How does a small helical protein grip a broad, greasy surface? Here the target is a DUF4252 domain-containing protein from Flavobacteriaceae, and the site is a β-sheet flanked by helices, rich in aliphatic and aromatic side chains. Such groups offer few hydrogen bonds to steer a partner into place.

The target sequence: MLKKILFTGFILLFISCGSSVESFYDAHKNDTNVTAVQVPKFMYSLLGNLSPEMNELIGNVSDIRYMNLPSSSSLRNQQINTEIDKITKSGYSDVFRKNNDNTRSLLSVKEQGNTIKQIILHNSNGSNNSLLYLKGNFDADKIRKMAETDDFSKFSNALDQKY

The starting binder, 79 residues long: DNDEEKAQLKVAIIILEKLLEIVNIFISAAEKEEKKEENSPDPDEDYLEQIREFLKVLNKIKDYIEKLLKAVKEALAAQ

Predicted starting complex, target first:
């Protein structure tokens, strides 16, 4: 009886985490020592004050979520990393990945046409996982053009002078 | 290819800097809300605690983005 309950629970967790950050968030937000924060809906209206250069690249930010997931065991850390890998392997493209011994730094994006719709930042160090998720509309073609031309220096300098 | 890798790192920098601007806007708005409530005639201490905990999270997110941005910039400079 207890083994059947554990087996059923395992299947449900697997199904919940199979395809999206939202399912992963909901599955883990109440786990012991997990910090899970979703930016309140009213704050997204504040993004209308972005600079003209930023407004050309970004639009309709609608969901920002942060998670910190401590791992008390290597099995839990491996489970979390595997679940995140299943999400990013399902339609995401890695923009930056740095893997060292027991660490990972990852920026991955999911595109639809010329638009980046979803962004994942993931960091893992063997005992802790941090996840930042953003849903919005980023102009992928313009971002790539800026990265491949002299416009990158102009963009970066304008941003630095603002801050 | 080296040119393709450089372009990909620059894409990462652009995305991270946009995320950082968004987080800074939220931090500024939350600090403004905290100050407004602190100066109100009858401050709600539970609400203030919620704002302060949210600010702690936003600052952790900011530090995380800044660390990754530094790592990507260092990778680009090493090209």
């Amino acid at each position: 009886m207890l083994k059947k309950i554990l087996f059923t629970g395992f299947i449900l967790l697997f199904i919940s985490c199979g395809s999206s950050v939202e399912s992963f968030y909901d599955a883990h937000k109440n786990d012991t020592n997990v910090t899970a924060v979703q930016v309140p809906k009213f704050m997204y209206s504040l993004l209308g004050n972005l600079s003209p250069e930023m407004n050309e690249l970004i639009g309709n930010v609608s969901d920002i979520r942060y998670m910190n997931l401590p791992s008390s065991s290597s099995l839990r850390n491996q489970q979390i990393n595997t679940e995140i890998d299943k999400i990013t392997k399902s339609g995401y493209s890695d923009v930056f990945r740095k893997n060292n011994d027991n660490t990972r730094s990852l920026l991955s994006v999911k595109e639809q046409g010329n638009t980046i719709k979803q962004i994942i930042l993931h960091n893992s160090n063997g005992s802790n996982n941090s996840l930042l998720y953003l849903k919005g509309n980023f102009d992928a073609d313009k971002i790539r053009k800026m990265a491949e031309t002299d416009d990158f220096s102009k963009f970066s300098n304008a941003l630095d002078q603002k801050y | 290819d080296n040119d393709e890798e450089k372009a990909q790192l620059k894409v990462a920098i652009i995305i991270l800097e946009k995320l950082l601007e968004i987080v800074n806007i939220f931090i500024s708005a939350a600090e403004k809300e905290e100050k407004k409530e602190e100066n109100s005639p009858d401050p709600d201490e539970d609400y203030l605690e919620q704002i302060r905990e949210f600010l702690k999270v936003l600052n952790k997110i900011k530090d995380y983005i800044e660390k990754l941005l530094k790592a990507v910039k260092e990778a680009l400079a090493a090209q």

The binder lays two helices across the site. Each trial makes one or more swaps in the baseline, the best design so far. Swapped residues are the binder's, and the partners they touch are the target's. Every structure and every gain, loss or tie is computed rather than measured.

In the first helix, I25 rests against the target's L46, L47 and L50. Is the predicted effect of I25S on affinity enhancing, neutral or detrimental?

Result: Neutral, so the baseline stays. Serine only grazes L47, L50, M54 and I58, but the binder's A29 and E33 pick up L47 and L46, which may compensate.

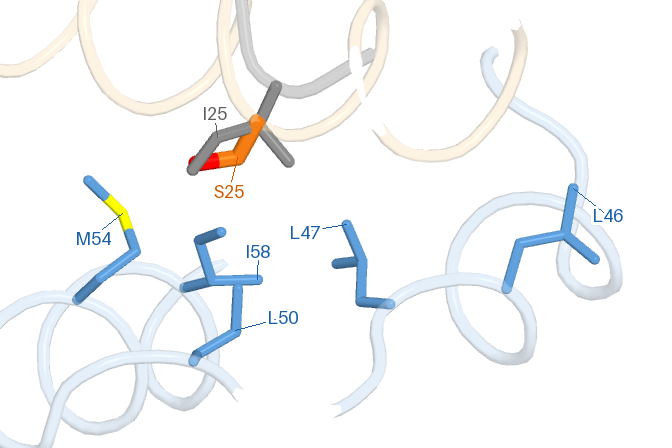
I25S with the target's L46, L47, L50, M54 and I58; in close-ups the old side chain is gray, the new one orange and the target's residues blue. Only one of the repeated predictions is pictured each time, with dashes for its possible hydrogen bonds; the text goes by what most predictions agree on, which may be fewer bonds.

E17 touches the target's L159 and lies near the like-charged D160. At a best estimate, does E17A strengthen, weaken or preserve binding?

Result: Preserves it, by this estimate, and the swap is dropped. Alanine meets F155 and L159. Removing the nearby negative charge is apparently not enough to help.

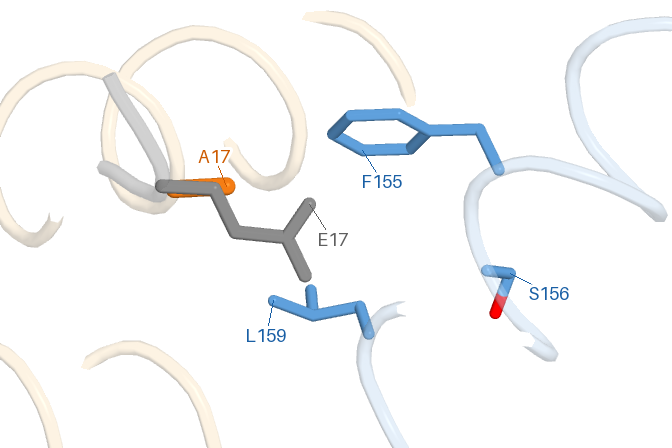
E17A with the target's F155, S156 and L159.

In the second helix, I65 sits on the target's strand residue L132. What is the predicted impact of I65M on binding strength?

Result: It decreases. Methionine still reaches L132, but the binder's L19 loses L121 and its I25 loses L46. Branched isoleucine may brace the helices better than a flexible chain does.

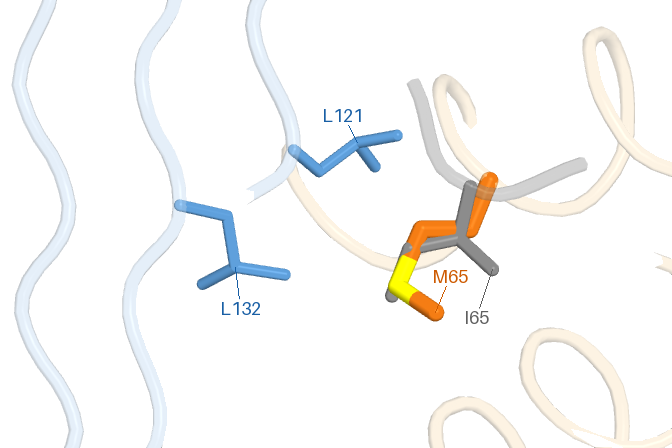
I65M with the target's L121 and L132.

I14 nestles among the target's I143, M146, A147, F152 and F155, while E17 lies by L159 and D160. What does I14V/E17K do to modelled binding?

Result: It enhances binding, and the pair enters the baseline. Valine keeps all those partners but F155, and lysine just brushes F152. A smaller residue may seat better, or a positive charge may suit the region near D160, but the swaps cannot be credited separately.

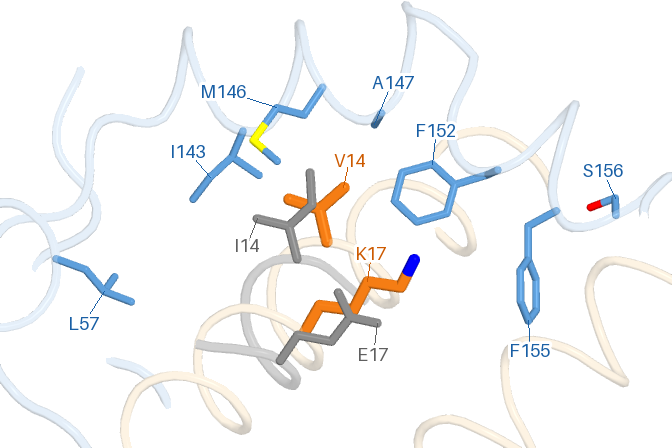
I14V/E17K with target residues including I143, M146, A147, F152 and F155.

A71, in the second helix, has no lasting contact with the target. If A71D were the only difference from the baseline, would predicted binding remain the same?

Result: No, it would increase, and D71 is carried forward. Aspartate finds no steady partner either, so its own contacts do not explain the gain. Elsewhere, the binder's V14 reaches F155, and its K17 hydrogen-bonds to the backbone of F155 and A158.

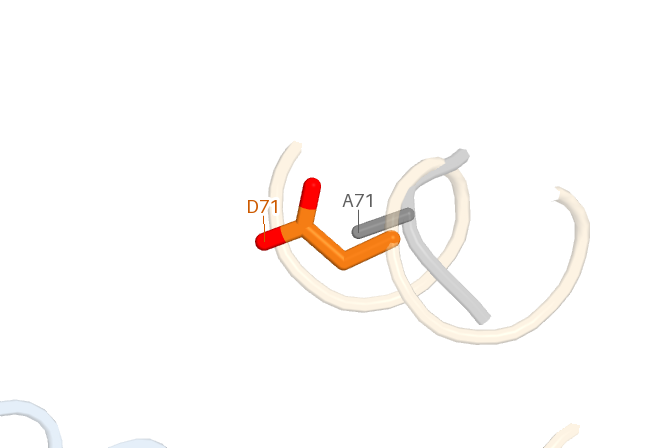
A71D, with no target residue close enough to be drawn.

I13 leans on the target's F152, and K73 hydrogen-bonds to the backbone of S156. Does I13G/K73H make the binder less effective in the model?

Result: Yes, less effective. Glycine hardly reaches F152, histidine settles against that ring in place of the S156 bond, and the binder's K17 loses its backbone bonds. Glycine also tends to loosen helices, though either swap could be responsible.

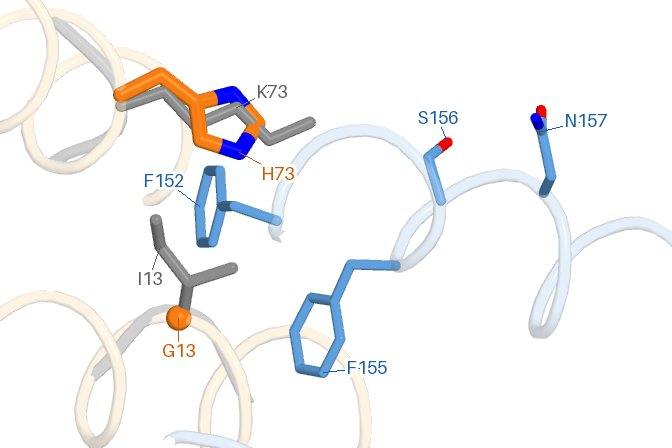
I13G/K73H with the target's F152, F155, S156 and N157.

V14 contacts the target's I143, M146, A147 and F155, L20 touches D160, and I61 lies on Y66 and L132. Would you class V14F/L20T/I61Y as enhancing, neutral or detrimental to predicted affinity?

Result: Strongly detrimental. F14 extends to L57 and D150, Y61 adds L121, and T20 has no regular partner. The binder moves on the target, and its I15 loses V95 and I119. The new rings may be too bulky for the original seating.

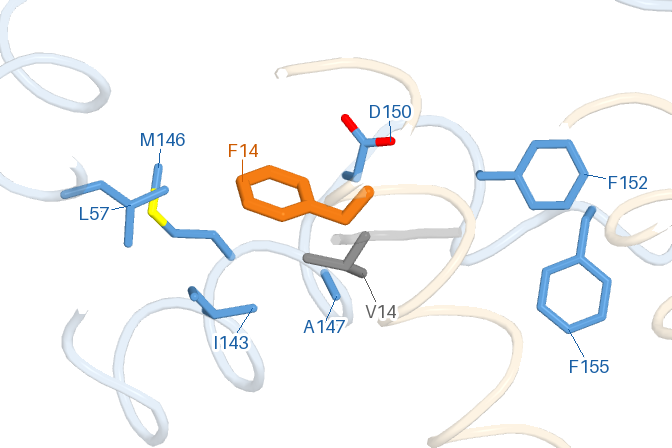
V14F with target residues including L57, I143, M146, A147 and D150.

K18 lies against the target's I143, and I61 against Y66 and L132. Is K18Y/I61V expected to strengthen, weaken or preserve binding?

Result: Weakens, by this estimate. Tyrosine spreads over L57, F138, I143, M146 and F155, and valine keeps isoleucine's partners, but the binder's K17 loses its backbone bonds. The ring may displace its neighbors, or valine may fill its space less well.

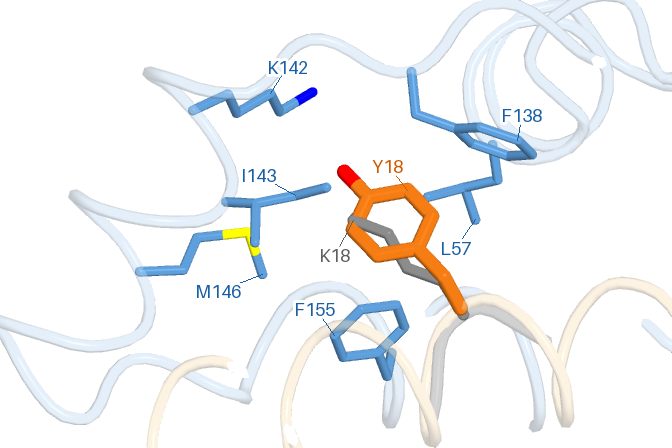
K18Y with target residues including L57, F138, I143, M146 and F155.

F26 occupies a hydrophobic pocket formed by the target's V39, M43, Y44, L47, I58 and I64. How does F26W affect computed binding strength?

Result: It falls sharply. Tryptophan retains only Y44, L47 and I64. The likely reason is shape, with the larger indole unable to sit where the phenyl ring does.

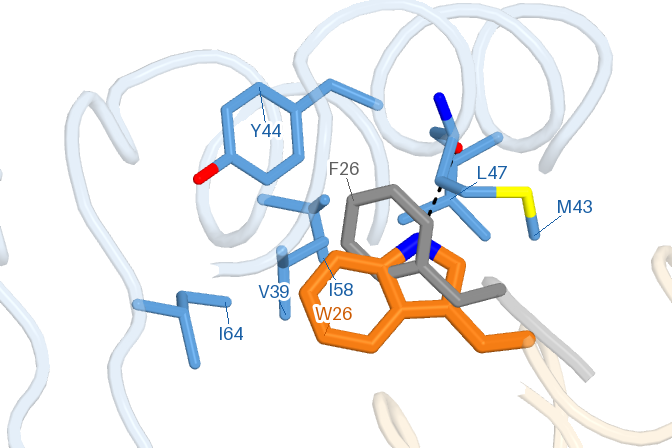
F26W with the target's V39, M43, Y44, L47, I58 and I64.

L19 meets the target's sheet at I119, L121 and L134, while I22 touches L57, I58, V61 and F138. What is L19F/I22V predicted to do to binding?

Result: It impairs binding severely. Phenylalanine trades I119 for L132, and valine loses F138. A rigid ring may fit the sheet poorly, although the shorter residue at 22 could contribute.

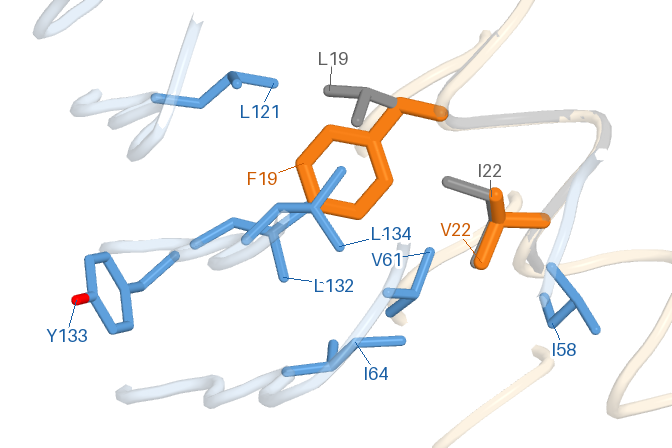
L19F/I22V with target residues including I58, V61, L121, L132 and L134.

L19 again starts on the target's I119, L121 and L134, and A30 only skims M43. With L19F/A30V as the sole change, would modelled binding remain the same?

Result: No, it would decrease greatly. F19 keeps leucine's partners, V30 makes no persistent contact, and the binder's I15 loses V95. Two large losses now share L19F, which points to crowding at 19, though that swap is never tested alone.

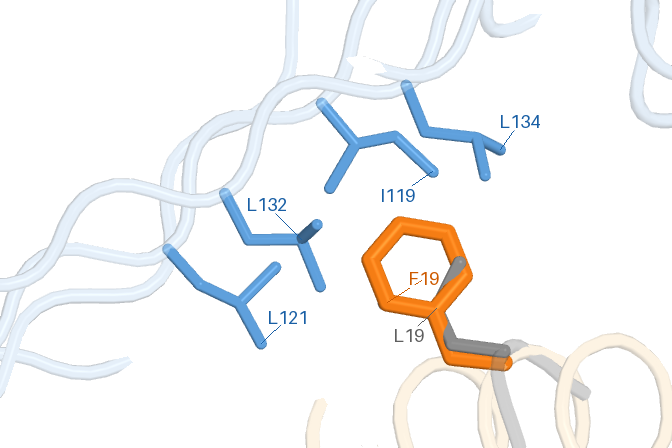
L19F with the target's I119, L121, L132 and L134.

Q8 hydrogen-bonds to the backbone of the target's D94. Y64 bonds to the backbone of L121, H122 and N123 and touches S130 and L132, while L68 rests on F96 and L121. Is Q8R/Y64M/L68M predicted to render the binder less effective?

Result: No, more effective, and all three swaps join the baseline. R8 lies against V95. M64 gives up the hydrogen bonds but fits along L121 to N123 and S130 to L132, and M68 adds S105, L106 and L107. Flexible side chains may follow the sheet more closely, but no swap is isolated.

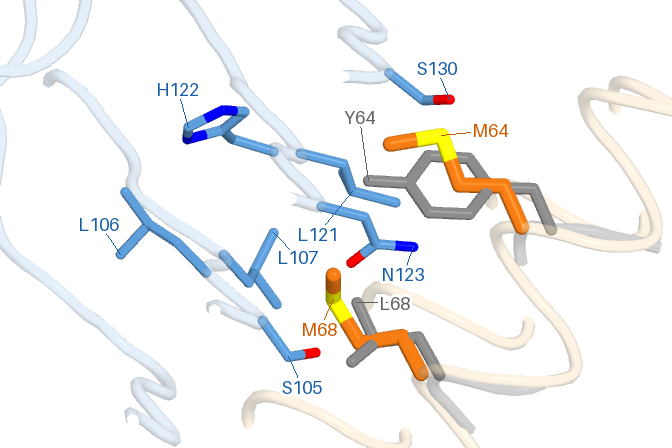
Y64M/L68M with the target's S105, L106, L107, L121, H122, N123 and S130.

F26 sits among the target's V39, M43, Y44, L47 and I64, and V72 touches F96. Is F26R/V72I enhancing, neutral or detrimental to computed affinity?

Result: Detrimental. I72 keeps F96, whereas arginine turns toward L47 and L50 and hydrogen-bonds to the L47 backbone. Leaving the pocket without its phenyl ring is the probable cost, consistent with F26W.

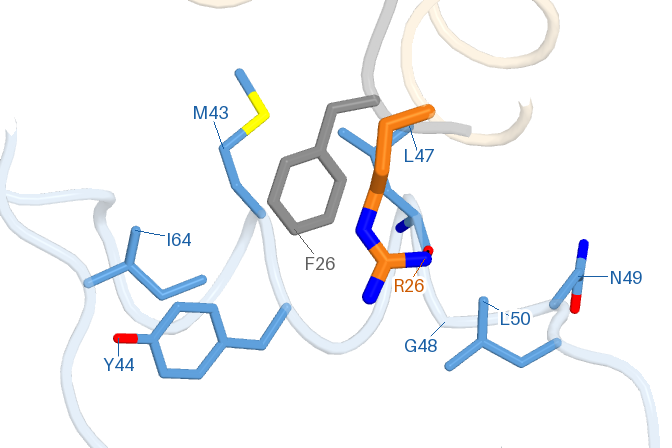
F26R with target residues including M43, Y44, L47, L50 and I64.

E66 has no settled partner, and M68 covers the target's F96, S105 to L107 and L121. In this baseline D71 touches F96, forms a salt bridge with K98 and hydrogen-bonds to S105. Should E66Q/M68L/D71P strengthen, weaken or preserve predicted binding?

Result: Preserves it, and the baseline stands. Q66 remains unengaged, leucine gives up only L107, and proline keeps just F96. Neither methionine at 68 nor the polar links at 71 appear essential.

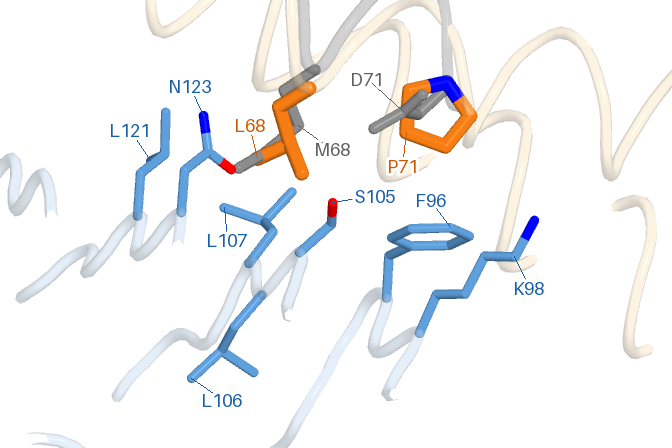
M68L/D71P with target residues including F96, K98, S105, L107 and L121.

D71 still engages the target's F96, K98 and S105. What impact does D71A alone have on modelled binding strength?

Result: It is essentially unaffected, so D71 stays. Alanine keeps F96 and forfeits both polar links, which may barely repay the cost of shedding water. The earlier benefit of aspartate seems to depend on the surrounding sequence.

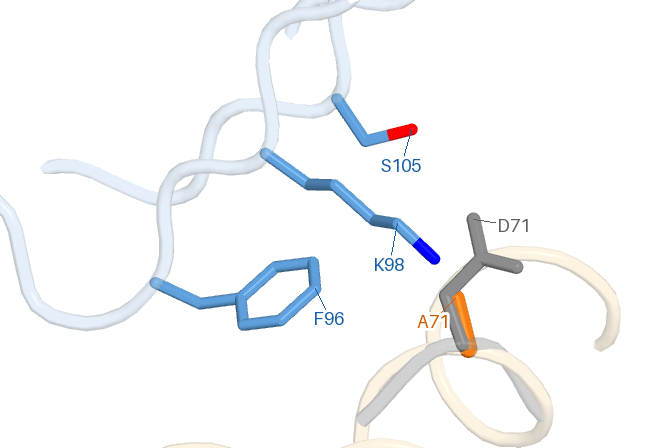
D71A with the target's F96, K98 and S105.

K17 lies against the target's F155, while E66 has no consistent contact. What does K17L/E66L do to predicted binding?

Result: It leaves binding about unchanged, and the pair is dropped. L17 keeps F155 and L66 reaches Y163. Leucine can plausibly stand in for the hydrocarbon stem of lysine, suggesting that this baseline does not need the charge.

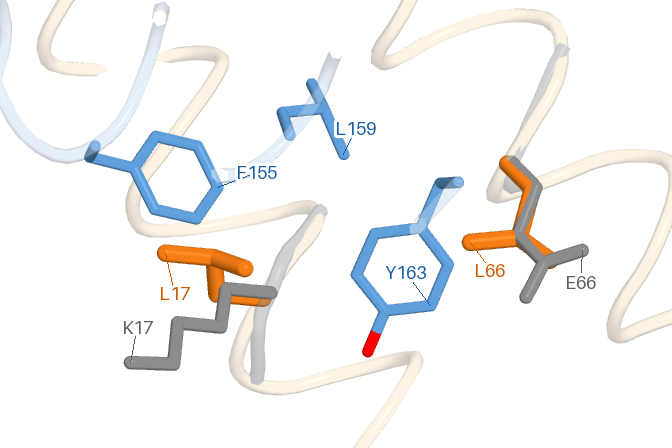
K17L/E66L with the target's F155, L159 and Y163.

The best design overall carries Q8R/I14V/E17K/Y64M/L68M/A71D. It is predicted to bind far better than the starting binder, with a confidently modelled interface.

Its sequence: DNDEEKARLKVAIVILKKLLEIVNIFISAAEKEEKKEENSPDPDEDYLEQIREFLKVLNKIKDMIEKMLKDVKEALAAQ

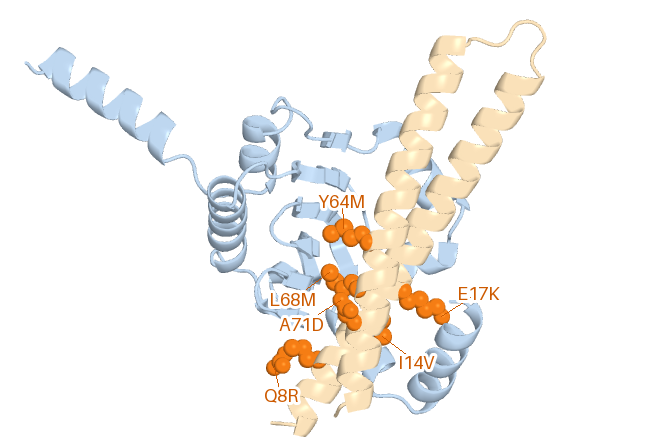
The final complex, with the target pale blue, the binder pale orange and the side chains that differ from the start as orange spheres.

For this target, the predictions favor hydrophobic side chains of closely matched size. On the binder's first helix, that means phenylalanine at 26 for the pocket around the target's M43, Y44 and L47, leucine at 19 over I119, L121 and L134, and a compact aliphatic residue at 14 beside M146 and A147. On the second, they favor isoleucine at 65 against L132, with methionine at 64 and methionine or leucine at 68 along the sheet. The binder's I15, L16, F54 and V57 also line the interface, but are never varied.

Binder positions 17, 25, 66 and 71 look more forgiving, and the salt bridge to the target's K98 appears optional. The predictions argue against tryptophan at 26 and methionine at 65. On the weaker evidence of combined swaps, they also disfavor arginine at 26, glycine at 13 and new aromatic rings at 14, 18, 19 or 61, even when those rings reach more of the target.